# Designing a minibinder for a transcriptional regulator

The target is a transcriptional regulator, possibly just one domain of it.

Target sequence: MKLVLAVIQDADAPGLIRALSENAFEVTKLASTGGFLREGNTTLMIGVGDERLAELKRIVAQACRSRTRLVTPGMPVGEQAETLINEPVEVPVGGAVMFVLGVDEFVRV

Starting minibinder: SKTYELRLVEMYAEEDEEEGSVTFYLRFEVLDDDYDEEEMKEALAEVLKALAEQFGPDVSVRVWFEDGLLNAELTLTRN

Every structure described here, and every gain, loss or lack of change in binding, is computed rather than measured.

## The binder's first helix and first strand

The E42I/L51V mutant is predicted to bind more weakly than its parent, the starting design. In the parent's helix, Glu42 lies against target Phe36 and Leu51 against target Leu30. Both replacements branch at the β-carbon, which helices tend to disfavor, but the mutant cannot be placed reliably on the target, so the cause is uncertain.

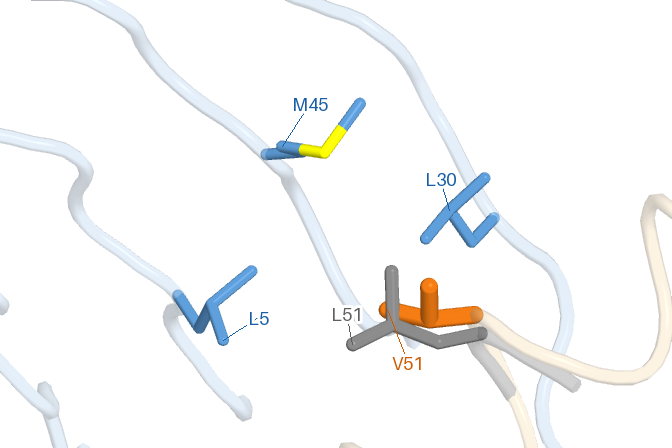
L51V near target Leu5, Leu30 and Met45, with the old side chain gray, the new one orange and target residues blue. Dashes in these pictures mark polar contacts in a single prediction; the text goes by what most predictions agree on, which may be fewer bonds.

With E5K/L44V, computed binding goes down. Binder Glu5, in the first strand, forms a salt bridge with target Lys2, so reversing its charge may bring repulsion. The helix edit shortens Leu44, which rests on target Phe99. No dependable pose emerges to distinguish these effects.

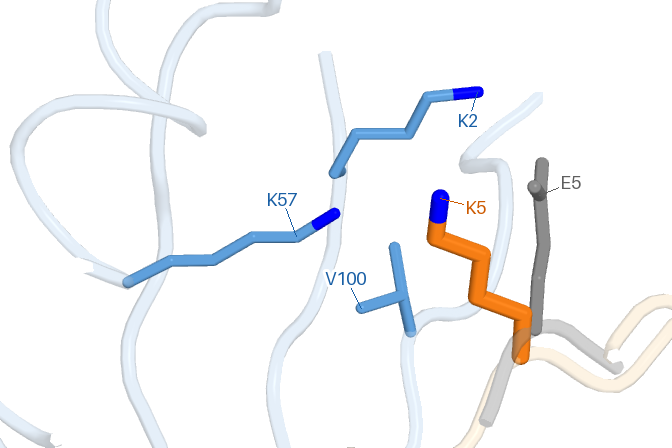
E5K laid onto the parent's pose, with target Lys2, Lys57 and Val100.

T3I alone is predicted to impair binding. Thr3, in the binder's first strand, sits against target Lys57 and Met98. Isoleucine may be too bulky here, although the mutant's position is too uncertain to show a clash.

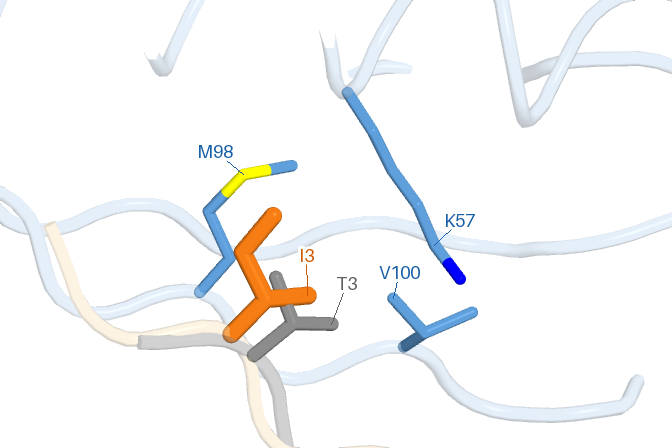
T3I with target Lys57, Met98 and Val100.

Computed binding also goes down for S1E/F28L/E46Q, again without a trustworthy pose. In the parent, terminal Ser1 touches target Ala61 and Ala96, second-strand Phe28 meets target Leu101, and helical Glu46 contacts target Val7 and hydrogen-bonds to target Thr33. Any of the three edits could be responsible.

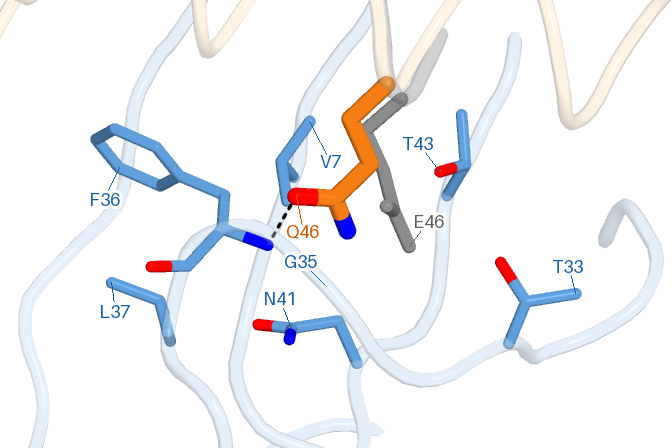
E46Q with target residues including Val7, Thr33 and Phe36.

## Around target Val97, Phe99 and Leu101

The helix mutant E39D/L44F/L51E is predicted to bind more weakly. It shortens the side chain touching target Val97, enlarges the one on target Phe99, and puts a charge where leucine meets target Leu30. Burying a carboxylate would be costly, but the model leaves the complex unresolved.

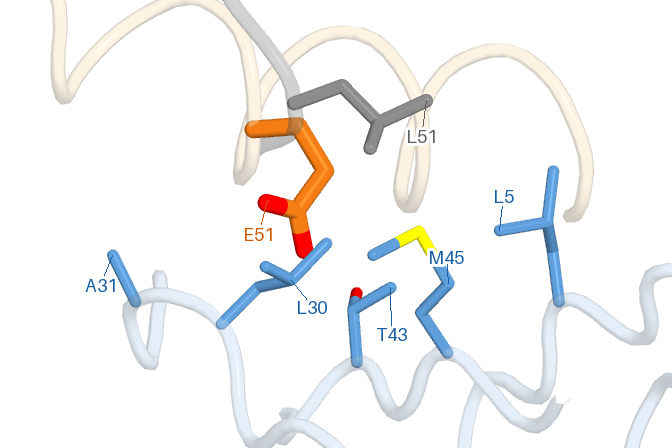
L51E laid onto the parent's pose, near target Leu5, Leu30 and Met45.

L6I/L51K is predicted to impair binding and yields no reliable arrangement. Binder Leu6 pairs its backbone with target Val100 while its side chain lies against target Phe99 and Leu101. Isoleucine may fit there less well, or lysine at binder position 51 may suit the nonpolar target Leu30 poorly.

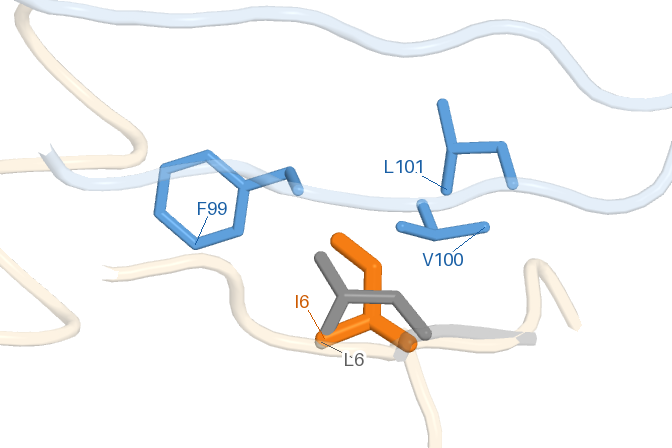
L6I overlaid on the parent's pose, with target Phe99, Val100 and Leu101.

For L6K/E39Y, computed binding goes down. A charge replaces the leucine on that same hydrophobic patch, and a large ring replaces the glutamate beside target Val97. The charge is a plausible culprit, though the docking is too doubtful to tell. The starting design remains the parent.

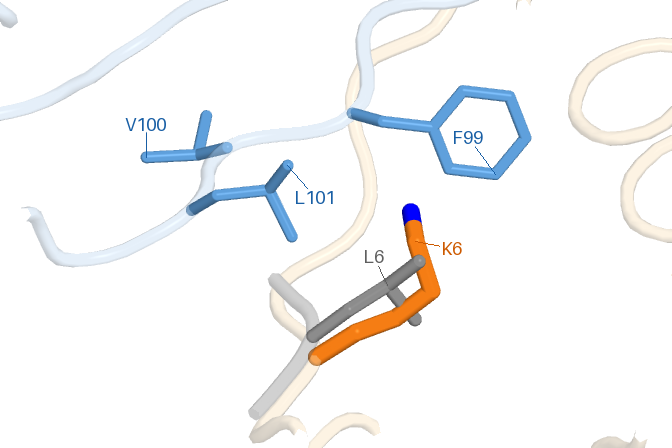
L6K overlaid on the parent's pose, with target Phe99, Val100 and Leu101.

## The first strand and the neighboring target helix

T3V/A43G is predicted to improve binding, and this mutant becomes the parent. Binder Val3 keeps threonine's contacts with target Lys57 and Met98, swapping a hydroxyl for a methyl without isoleucine's extra bulk. In the helix, Ala43 touches target Phe36, Val97 and Phe99, whereas glycine only grazes target Val7 and Phe99. Binder Met40 also loses contact with target Phe99. A better nonpolar match at position 3 could explain the gain, but neither edit is tested alone.

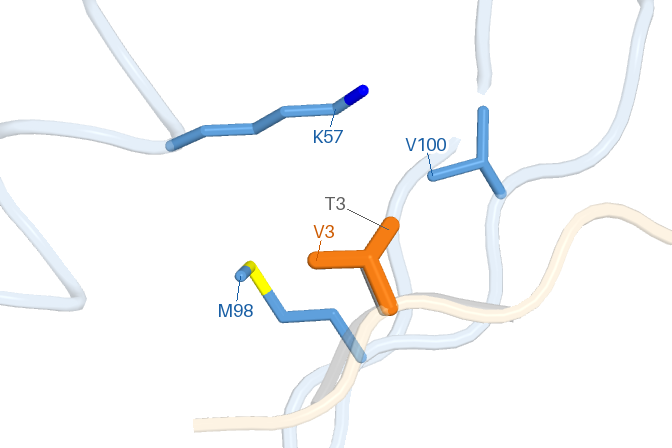
T3V with target Lys57, Met98 and Val100.

With E5Y, computed binding goes up, and the edit is carried forward. The binder gives up its salt bridge to target Lys2, but Tyr5 lies against target Leu53 and Val100 and hydrogen-bonds to target Lys57. Tyrosine probably suits this site because its ring covers nonpolar surface while its hydroxyl can reach a polar partner, a combination that neither glutamate nor lysine offers as well.

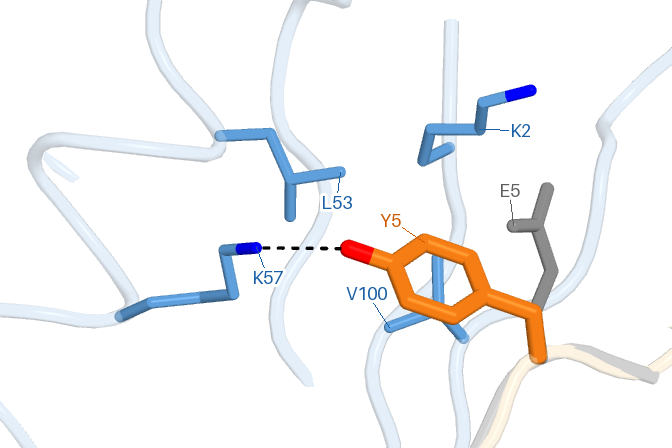
E5Y with target Lys2, Leu53, Lys57 and Val100.

## The helix beside target Leu30 and Thr33

E46Q/A50R is predicted to bind far more weakly. In the parent's helix, Glu46 contacts target Val7, Thr33 and Phe36, hydrogen-bonding to the threonine, and Ala50 sits against target Thr43. Arginine may not fit where alanine does. However, no credible pose is found, and E46Q, now in its second unfavorable mutant, could also contribute.

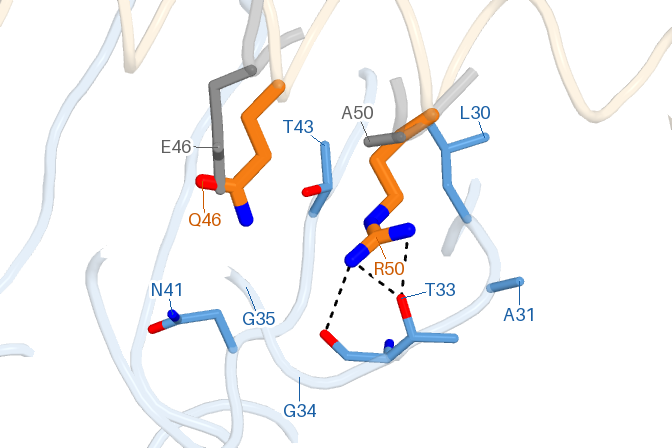
E46Q/A50R with target residues including Leu30, Thr33, Asn41 and Thr43.

S1E/L51V is predicted to impair binding. At the binder's terminus, Glu1 retains serine's contact with target Ala61 and adds target Ala96. In the helix, Leu51 reaches target Leu5 and Leu30, but valine reaches only Leu30. The lost hydrophobic contact may matter, consistent with the earlier replacements of Leu51, although each comes with other edits.

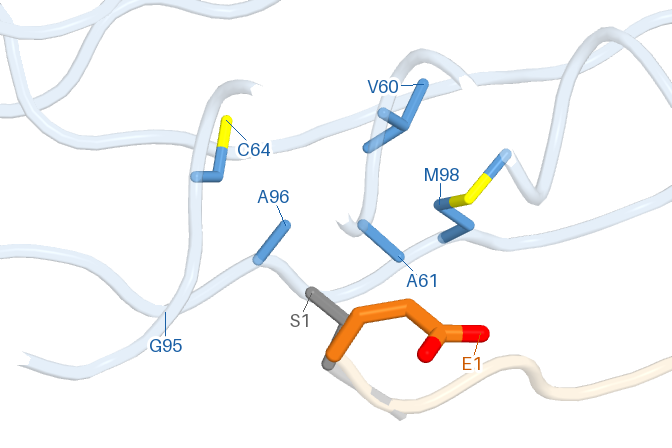
S1E with target residues including Ala61 and Ala96.

Computed binding goes up with Y12R/E53L, making it the new parent. Position 12, in the binder's first strand, has no persistent target contact before or after. In the helix, Glu53 brushes target Ala31 and Thr33, and leucine brushes only Ala31. Binder Val47 gains target Thr43, while Glu46 loses its hydrogen bond to target Thr33 and its contact with target Phe36. These shifts do not clearly explain the gain.

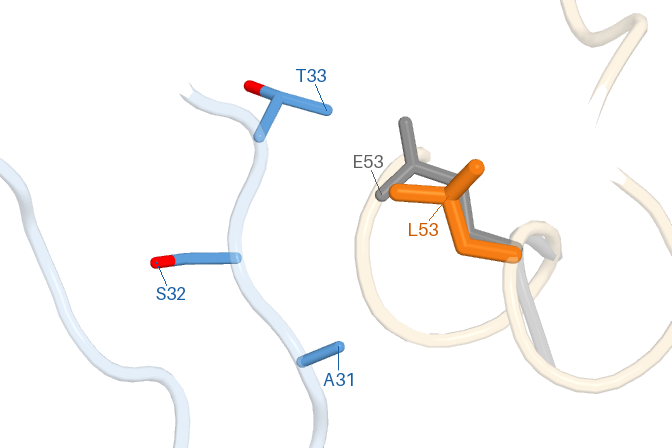
E53L with target Ala31, Ser32 and Thr33.

The L44F/A50V mutant is predicted to bind more weakly. Binder Phe44 still meets target Phe99, and Val50 adds target Ala31 and Thr33 to alanine's contacts with target Leu30 and Thr43. Binder Glu46 regains target Thr33 and Phe36, but Ser1 leaves target Ala61 and Val47 leaves target Thr43. Larger side chains may shift the helix unfavorably, so added contacts need not mean a better fit.

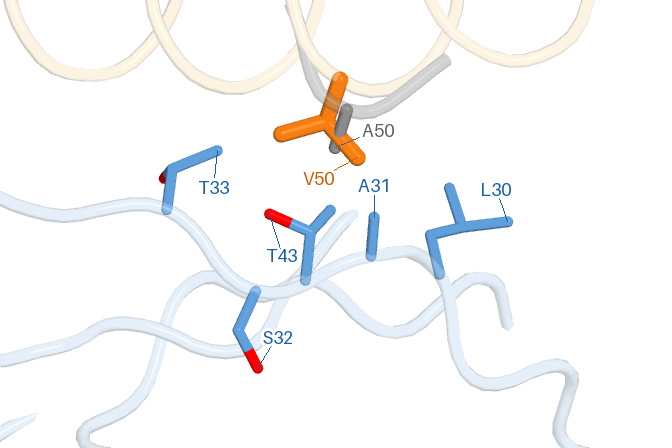
A50V with target Leu30, Ala31, Ser32, Thr33 and Thr43.

K2A/E46I/L74V is predicted to improve binding, and all three edits are kept. Binder Ala2 preserves lysine's backbone hydrogen bonds to target Ala96 and Met98. Position 74, in the fourth strand, makes no lasting target contact with either side chain. Binder Ile46 keeps glutamate's contact with target Val7 and adds target Asn41, while Val47 loses target Thr43. Isoleucine may suit the nonpolar valine better than glutamate or glutamine does, but its share of the gain is not isolated.

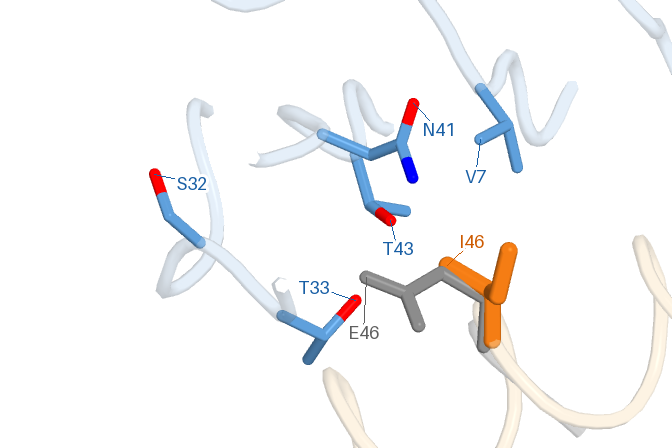
E46I with target residues including Val7, Asn41 and Thr43.

## The helix over target Leu5

E15P/V47A leaves computed binding about the same, so the parent stays. Position 15, in the binder's first strand, has no stable target contact as either residue. Helical Val47 touches target Leu5 and Phe99, and alanine keeps only Leu5. Binder Gln54 gains a contact with target Leu30, which may offset the loss.

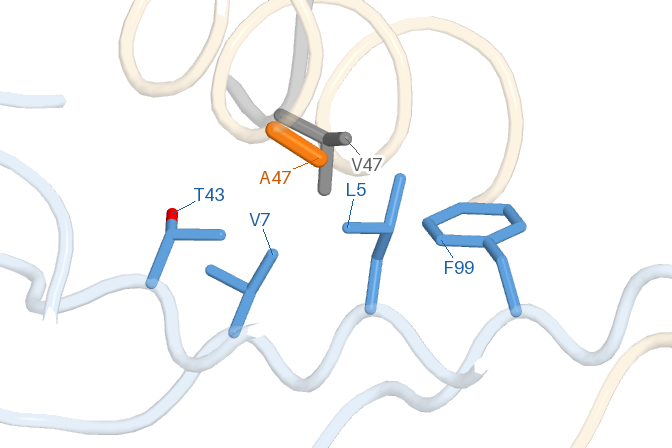
V47A with target Leu5, Val7, Thr43 and Phe99.

For E42R/V47A/A52G, predicted binding is also essentially unchanged, and the edits are not kept. Binder Ala47 again loses target Phe99. Elsewhere in the helix, Arg42 skims target Asn41, where glutamate has no steady partner, and position 52 remains without one. Binder Ser1 now touches target Ala96 and hydrogen-bonds to its backbone, and binder Leu53 settles against target Ala31. Position 47 appears to tolerate a smaller residue, at least alongside these edits.

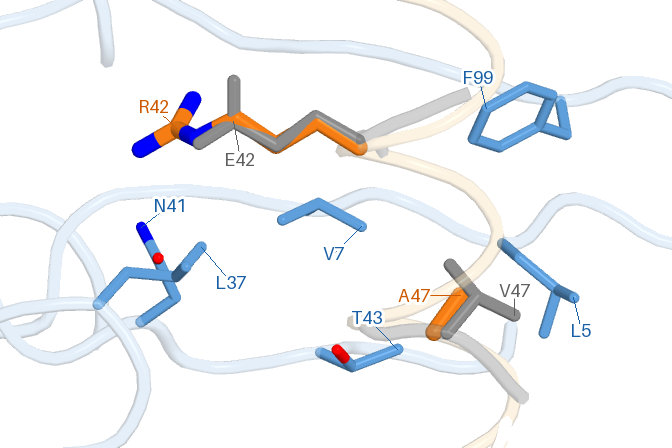
V47A/E42R with target residues including Leu5, Asn41 and Phe99.

## What the target wants

The best design carries K2A/T3V/E5Y/Y12R/A43G/E46I/E53L/L74V. It is predicted to bind far more tightly than the starting design, with a confidently modelled interface.

Final minibinder: SAVYYLRLVEMRAEEDEEEGSVTFYLRFEVLDDDYDEEEMKEGLAIVLKALALQFGPDVSVRVWFEDGLLNAEVTLTRN

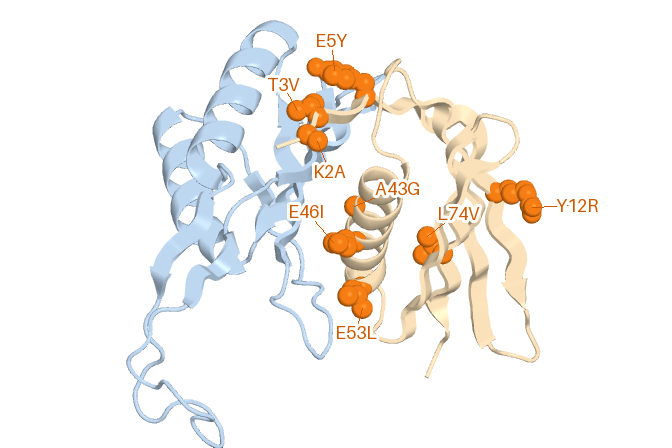
The final complex, with the target pale blue, the binder pale orange and side chains that differ from the start as orange spheres.

The predictions favor a binder strand whose residues 2, 4 and 6 pair with the backbone of target Ala96, Met98 and Val100. On one face, they favor a compact valine at position 3 against target Lys57 and Met98, and a tyrosine at position 5 that covers target Leu53 and Val100 and hydrogen-bonds to target Lys57. The other face is largely hydrophobic, with binder Tyr4, Leu6, Phe28, Met40 and Leu44 covering target Val97, Phe99 and Leu101.

Along the helix, the predictions favor isoleucine at position 46 by target Val7, a small alanine at 50 by target Thr43, and leucine at 51 on target Leu30, with valine or alanine acceptable at 47. They disfavor isoleucine at position 3. From combined edits, and so less certainly, they argue against lysine at 5, extra bulk at 50, and replacing Leu6, Leu44 or Leu51.